# Substitutions in a minibinder against a GST N-terminal domain-containing protein

The target is a GST N-terminal domain-containing protein from Rhodospirillales.

Target sequence: MTVKLYDLCGKNDIRFSPFCWRIRMALLHKGIMFETVPVRFTEKHKLEFSGQYLMPVIDSDGTVVSDSWAIAEYLDDTFEPPTLFPTGREQARAQQKWLNTLHPLIAKSIIMDIHNVLSVEDQTYFRAKREAMFGVRLEEVQAGRETTREQFRIGIEPLRKQIANQPFASGNAPAYMDYIVFSALKWASQVSDFQMLAENDPVALWFDRVATELGVN

Starting binder: MDEIIKESAPILKEARKEFLEIVEDEDSVEKAEEIMARLLKDVKDPEKKDYLVDAARFHFMSLSIEVAQRVQKEPVSESQSKFIDRALENFFN

Predicted structure:
């Protein structure tokens, strides 16, 4: 039984979507065999079977689930241990609510770097839509990234507290609370050389620990 | 697209103003959707409508996050969280 993960991709098959990464990490955590189906920004027709057009989507032996939180719950309900939620789903949901408020800070810091890892057709789509939303050029959005990064570095303090006396947010082993934050940082590292974290930040060491535990270095 | 951006600016400016009046309300998401429905009801061009929906949602998302962090010093509400999730997913898709 093999799960299919519909996964956003760029040029040369780069996989960067933070929401898709949350589900990749969840599948690895549970030891579920899966394959990915790459979908570019301009290939949304590949998702018609799901009744909607946003990624991630899984197809689990004919059961179709979309929305990253719903997918994580489905995986834990359907497949054997280890659980994604050893500290409870309420705590993981709270982690997600908090982390999602930081996503715009990351996006603004690397928006042109995201653009630059896309194929030409996807670049045109991406730029037109996002420049319309921001009301300025993407280069201008990213030009302020030093200041935006400082806001992010302050905003991530809750994770530093979570790992002050334990190696992972979830305790002695990583779980979905870790993957929510890991996936946002993985996104940034996949598309950009801009260092969102200071070199000596405990979060940088935690990121490497999570990547090592799940074999995604 | 330049013409759509220029033509849409007055509508987005009005949307931002109205969002500020209601963003701290418990039913702010419902009110924001009502504001968007009213302001966009006469927009016929599908491309212009898609742009206006995406841009207005992005602005309300940004304002919701700011209020939660600055005024309440708490995570966003469950309804705001679902709105933010959707707006981010639209942004990334």
């Amino acid at each position: 039984m093999t799960v299919k993960l519909y996964d956003l991709c760029g040029k040369n098959d780069i996989r960067f979507s933070p929401f898709c990464w949350r589900i990749r990490m969840a599948l690895l955590h549970k030891g579920i065999m899966f394959e990915t189906v790459p979908v570019r920004f301009t290939e949304k027709h590949k998702l018609e079977f799901s009744g909607q057009y946003l990624m991630p989507v899984i197809d689990s032996d004919g059961t179709v689930v979309s929305d990253s939180w719903a997918i994580a719950e489905y995986l834990d309900d359907t497949f054997e241990p280890p659980t994604l939620f050893p500290t409870g789903r309420e705590q993981a949901r709270a982690q997600q609510k908090w982390l999602n408020t930081l996503h715009p800070l990351i996006a603004k810091s690397i928006i042109m770097d995201i653009h630059n890892v896309l194929s030409v057709e996807d670049q045109t789509y991406f730029r037109a839509k996002r420049e319309a939303m921001f009301g300025v050029r993407l280069e201008e959005v990213q030009a302020g990234r030093e200041t935006t990064r400082e806001q992010f570095r302050i905003g991530i303090e809750p994770l530093r507290k979570q790992i002050a006396n334990q190696p992972f947010a979830s305790g002695n082993a990583p779980a979905y609370m870790d993957y929510i934050v890991f996936s946002a940082l993985k996104w940034a590292s996949q598309v950009s050389d801009f260092q969102m974290l200071a070199e000596n930040d405990p979060v940088a060491l935690w990121f490497d620990r999570v990547a090592t535990e799940l074999g995604v270095n | 697209m330049d013409e759509i951006i220029k033509e849409s600016a007055p509508i987005l400016k009005e949307a931002r103003k109205e969002f500020l009046e209601i963003v701290e309300d418990e039913d702010s998401v419902e009110k924001a959707e009502e504001i968007m429905a009213r302001l966009l009801k006469d927009v016929k061009d599908p491309e212009k409508k898609d742009y206006l929906v995406d841009a207005a949602r992005f602005h309300f998302m940004s304002l919701s996050i700011e209020v939660a962090q600055r005024v309440q010093k708490e995570p966003v509400s469950e309804s705001q969280s679902k709105f933010i999730d959707r707006a981010l997913e639209n942004f990334f898709n």

All structures here are computed rather than measured, and every verdict on binding comes from a prediction.

## H59I and F91W

Problem: Binder H59, in helix 3, grazes target M133. Binder F91, in helix 4, packs against target R130, M133 and F134, and its backbone hydrogen-bonds to R130. How does substituting both compare with the starting binder, the initial reference?

Solution: The candidate ranks lower and cannot be placed reliably on the target. Tryptophan may be too bulky here, but the two effects cannot be separated.

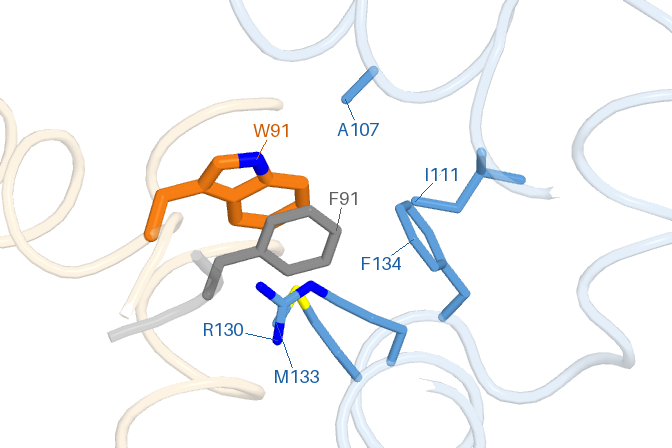
F91W with target R130, M133 and F134, showing the old side chain in gray, the new in orange and target residues in blue. In every panel, a dashed line is a polar contact in that particular model; the text follows the consensus of the predictions, so the two can differ.

## Y51F and F92L

Problem: Binder Y51, in helix 3, rests on target A132, while binder F92, in helix 4, meets target F19, A107 and W187. What follows from trimming both?

Solution: Computed binding is about level, so the reference stays. F51 keeps its contact, L92 trades target A107 for H103, and binder L88 loses target P104. Opposing effects could be cancelling.

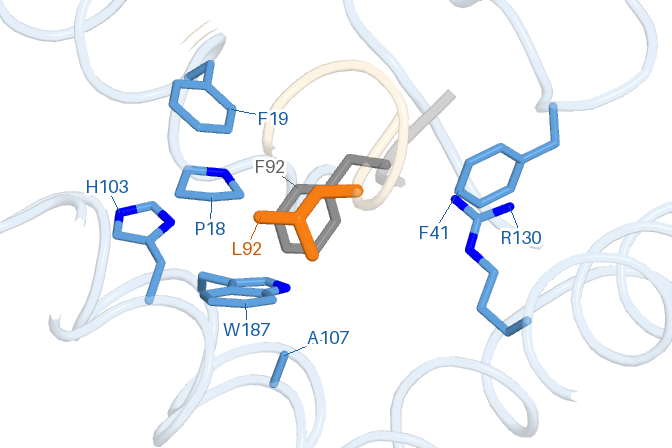
F92L with target F19, H103, A107 and W187.

## E89A

Problem: Binder E89, in helix 4, lies against target F19 and near target D67. How does alanine fare?

Solution: It ranks higher and becomes the reference. A89 only brushes target F19 and L54, so the gain probably comes from removing repulsion between two negative charges.

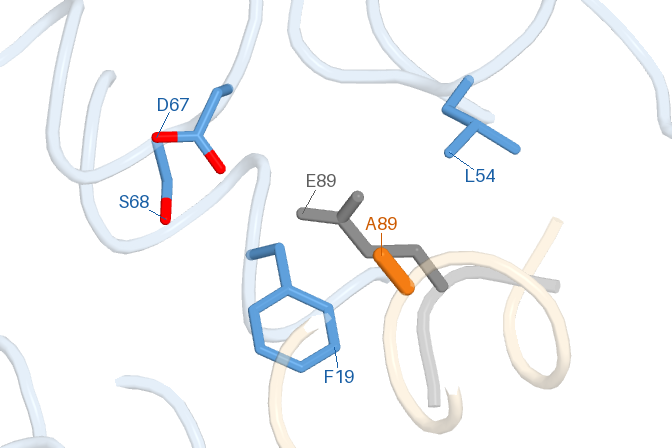
E89A with target F19, L54 and D67.

## N90L and N93T

Problem: Binder N90, in helix 4, skims target L54 and R130. The binder's terminal N93 packs against target L54 and M55, hydrogen-bonds to the M55 backbone and uses its own backbone to bond with target K44. What if both asparagines go?

Solution: Computed binding drops sharply, and the reference stands. No dependable binding mode emerges. Disturbed hydrogen bonding at the tail is plausible, though either substitution could be responsible.

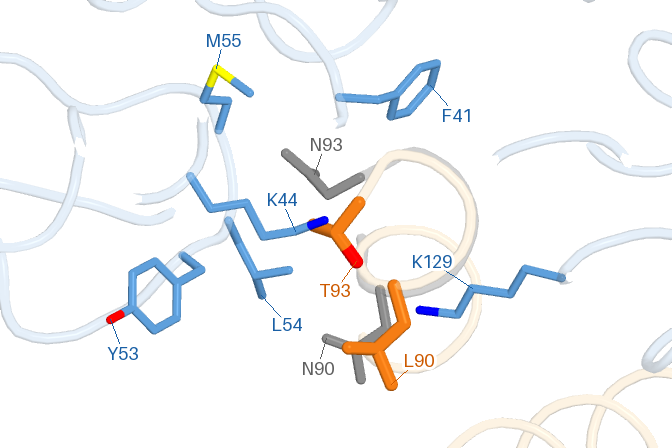
N93T and N90L with target K44, L54 and M55.

## L88M

Problem: Binder L88, in helix 4, nestles among target F19, N100, H103 and P104. Does methionine suit this spot?

Solution: The candidate is inferior by the score and is set aside. Its placement is uncertain, but branched leucine may fill the space better than flexible methionine.

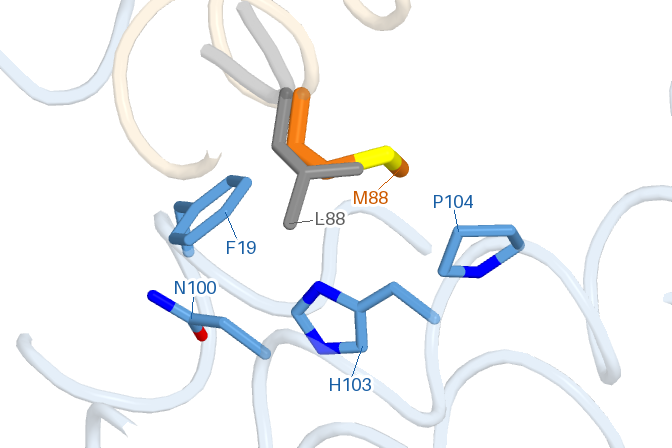
L88M with target F19, N100, H103 and P104.

## N93F

Problem: Binder N93 contacts target K44, L54 and M55. What does an aromatic ring do here?

Solution: It ranks far lower, leaving the reference in place. The model finds no trustworthy pose, perhaps because phenylalanine adds bulk and cannot form side-chain hydrogen bonds.

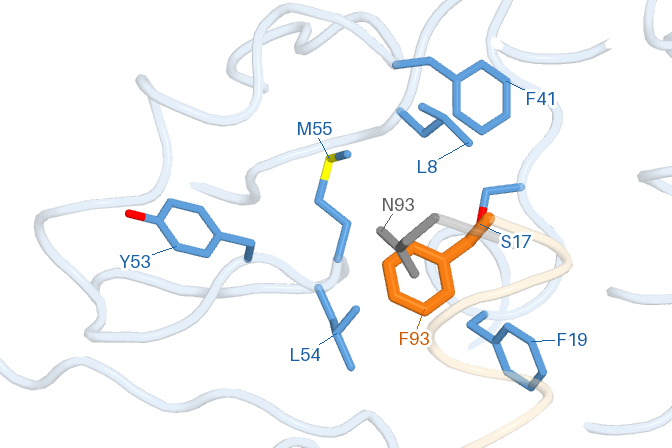
N93F laid onto the earlier design's pose, with target F41, Y53, L54 and M55.

## Y51F

Problem: In the reference, binder Y51 leans on target K129 and A132. What happens when only its hydroxyl is removed?

Solution: The candidate is predicted to bind much more tightly and becomes the reference. F51 keeps both partners. Binder M1 gains target A128 and binder A55 gains target A132 and M133, while binder L88 loses target P104.

A less polar ring may let helix 3 settle against this largely nonpolar patch. F92L may have masked the benefit earlier, although that candidate also lacked E89A.

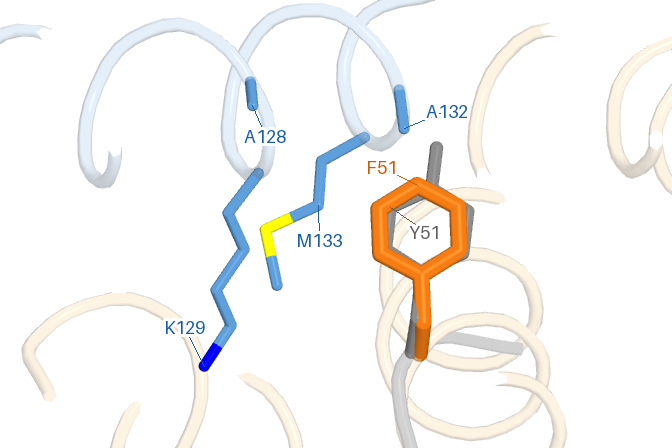
Y51F with target A128, K129, A132 and M133.

## A89M

Problem: Binder A89 lightly touches target F19 and L54. How does a longer nonpolar side chain compare?

Solution: Computed binding goes down, so alanine stays. M89 packs against target L54, and binder M61 and L88 gain target P104, but binder I5 loses target A128. Added bulk may shift the binder unfavorably.

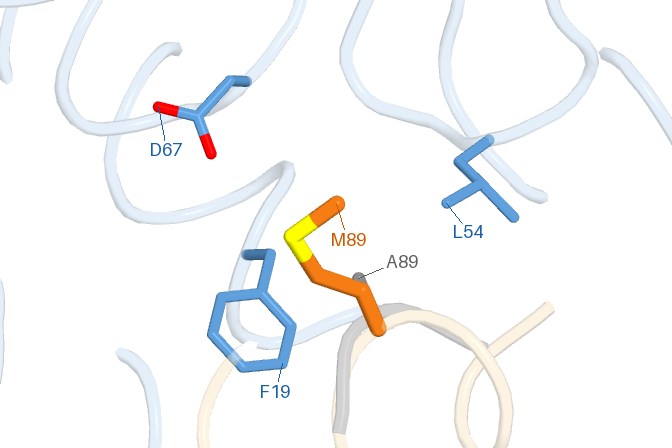
A89M with target F19, L54 and D67.

## H59R

Problem: Binder H59 now hydrogen-bonds to the backbone of target A132 and M133. What does arginine bring?

Solution: The candidate is superior by the score and takes over as reference. R59 retains only the A132 bond, so contacts do not explain the gain. Its positive charge may suit backbone carbonyls at the end of the target helix.

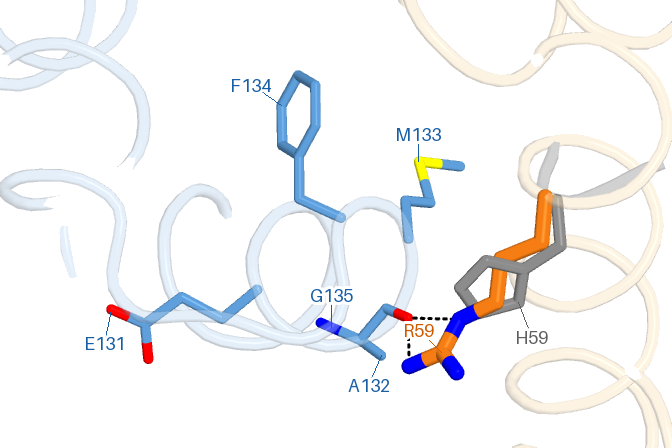
H59R with target A132, M133 and G135.

## I65F

Problem: Binder I65, in helix 3, sits against target T101. What is the effect of phenylalanine?

Solution: Predicted binding is much weaker, and isoleucine stays. F65 touches target T101 and P104, and binder L88 regains P104. However, binder D54 loses its packing and salt bridge with target K129, and binder A55 loses target A132. The ring may lever helix 3 away.

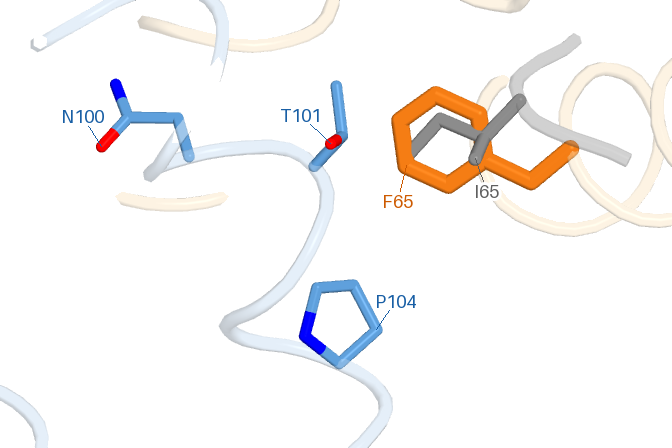
I65F with target T101 and P104.

## I5K and A68K

Problem: Binder I5, in helix 1, contacts target A128, while binder A68, in helix 3, has no lasting target partner. How do two lysines fare?

Solution: Computed binding goes up, and both enter the reference. K5 forms a salt bridge with target E131, despite the like charge of target R137 nearby. K68 finds no stable partner. The bridge is a plausible cause, but neither substitution is tested alone.

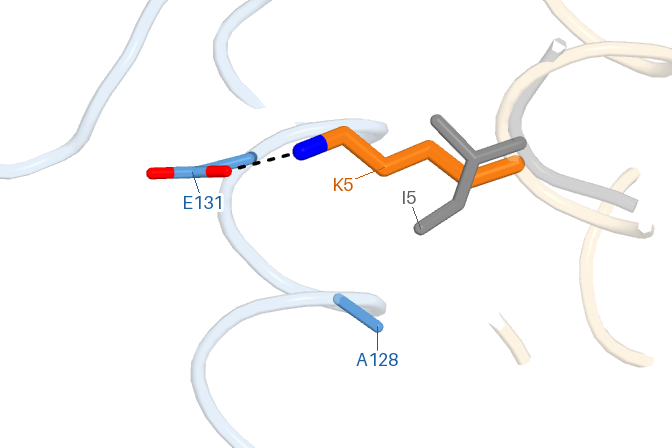
I5K with target A128 and E131.

## D2E and S62L

Problem: Neither binder D2, in helix 1, nor binder S62, in helix 3, consistently touches the target. What does enlarging both do?

Solution: The pair ranks higher and is carried forward. L62 packs against target P104 and F134, and E2 grazes target A128. Binder K5 gains target A128, and binder L88 regains target P104. Leucine may fill a nonpolar gap, though its share of the gain is unknown.

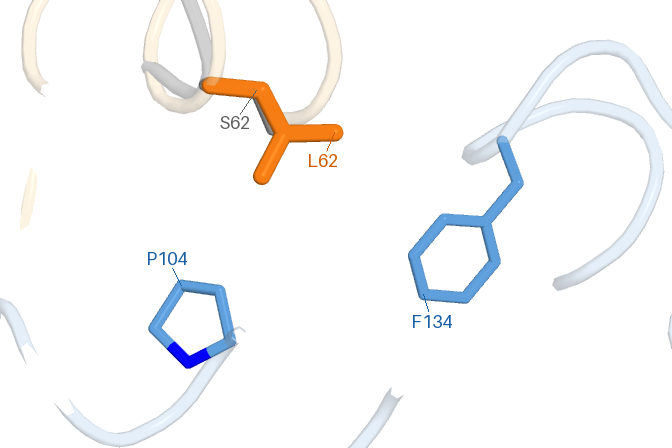
S62L with target P104 and F134.

## E26P and D85E

Problem: Binder E26, in a loop, makes no persistent target contact. Binder D85, in helix 4, hydrogen-bonds to target N100. Where does this pair rank?

Solution: It roughly ties with the reference, which stays. P26 also lacks a partner, and E85 swaps the hydrogen bond for a salt bridge with target R93, possibly an even trade.

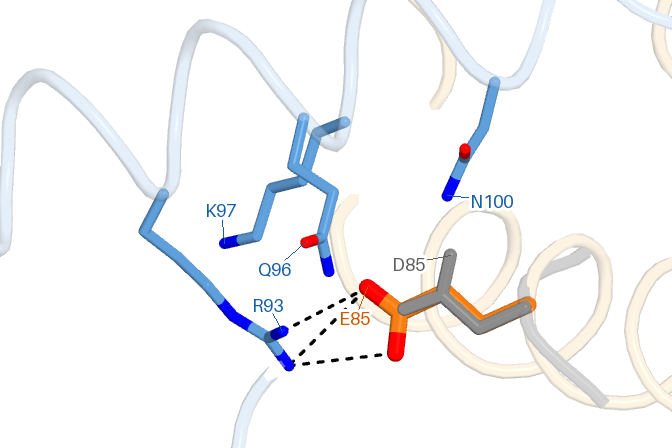
D85E with target R93 and N100.

## D54E and M61A

Problem: In helix 3, binder D54 both packs and forms a salt bridge with target K129, while binder M61 skims target P104. What comes of lengthening one and shortening the other?

Solution: The candidate is predicted to bind more weakly and is dropped. E54 keeps the bridge without the packing, and A61 loses touch with the target. Either loss could matter.

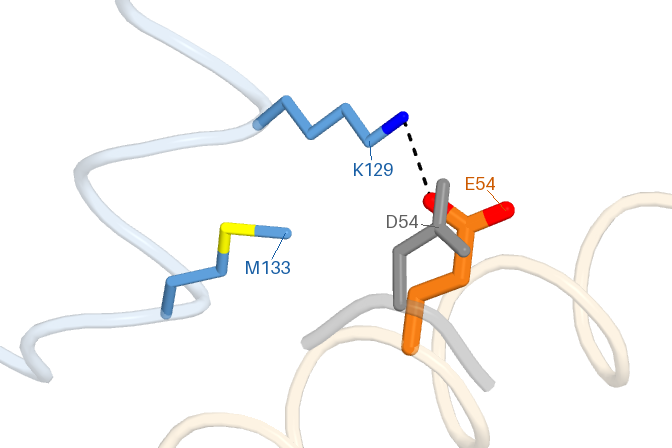
D54E with target K129 and M133.

## I65S and I84T

Problem: Binder I65 rests on target T101, and binder I84, in helix 4, brushes target N100 and T101. How do smaller polar residues compare?

Solution: They are far inferior by the score, so the reference holds. Neither keeps a steady target contact, which suggests that nonpolar cover around target T101 matters.

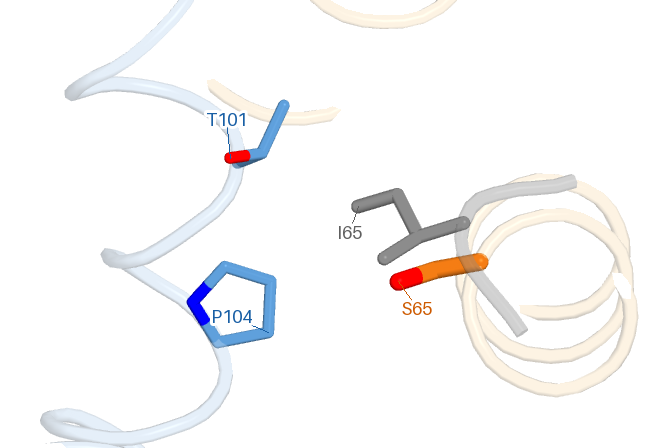
I65S with target T101 and P104.

## I84T and N93E

Problem: Binder I84 grazes target N100 and T101. Binder N93 now packs against target L54, its backbone hydrogen-bonding to target Y125, K129 and R130. What results from substituting both?

Solution: Computed binding falls, and neither is kept. T84 loses its contacts. E93 replaces the backbone bond to K129 with a salt bridge and keeps its other partners, while binder F91 loses target M133. Lost packing may outweigh the charge pair, but neither substitution is isolated.

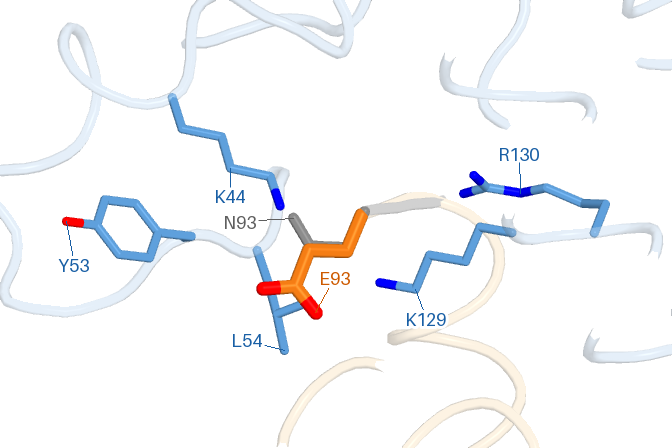
N93E with target L54, K129 and R130.

## What this target wants from a binder

The best design is the reference reached with D2E and S62L, which also carries I5K, Y51F, H59R, A68K and E89A. It ranks far above the start, with a confidently predicted interface.

Final binder: MEEIKKESAPILKEARKEFLEIVEDEDSVEKAEEIMARLLKDVKDPEKKDFLVDAARFRFMLLSIEVKQRVQKEPVSESQSKFIDRALANFFN

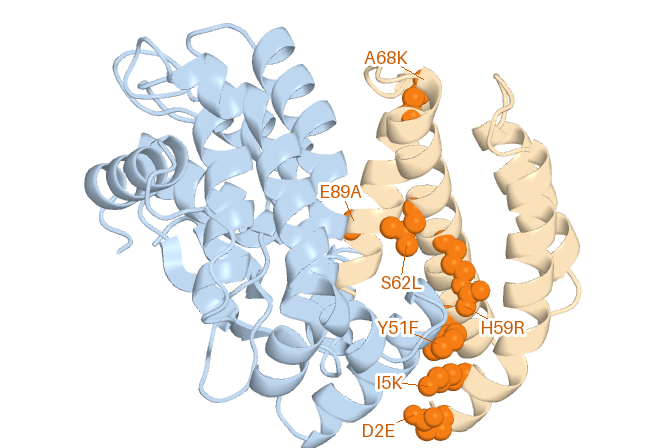
The final complex, with the target pale blue, the binder pale orange and side chains that differ from the start as orange spheres.

The predictions favor a nonpolar core. Binder F51, A55, F58, L62 and F91 cover the target surface around A132, M133 and F134, with phenylalanine clearly preferred to tyrosine at 51. Binder L88 and F92 pack around target F19, and medium-sized I65 covers target T101.

At the edges, the favored design pairs charges: binder K5 with target E131, binder D54 with target K129, and binder E78 with target K97. Binder R59 hydrogen-bonds to the target A132 backbone, and binder D85 to target N100. Binder position 89 does best small and uncharged, and no candidate that replaces the terminal N93 matches its reference.

The predictions disfavor glutamate or methionine at binder position 89, methionine at 88, and an aromatic ring at 65 or 93. Small polar residues at 65 and 84, and tryptophan at 91, also look unfavorable, though they appear only in paired substitutions.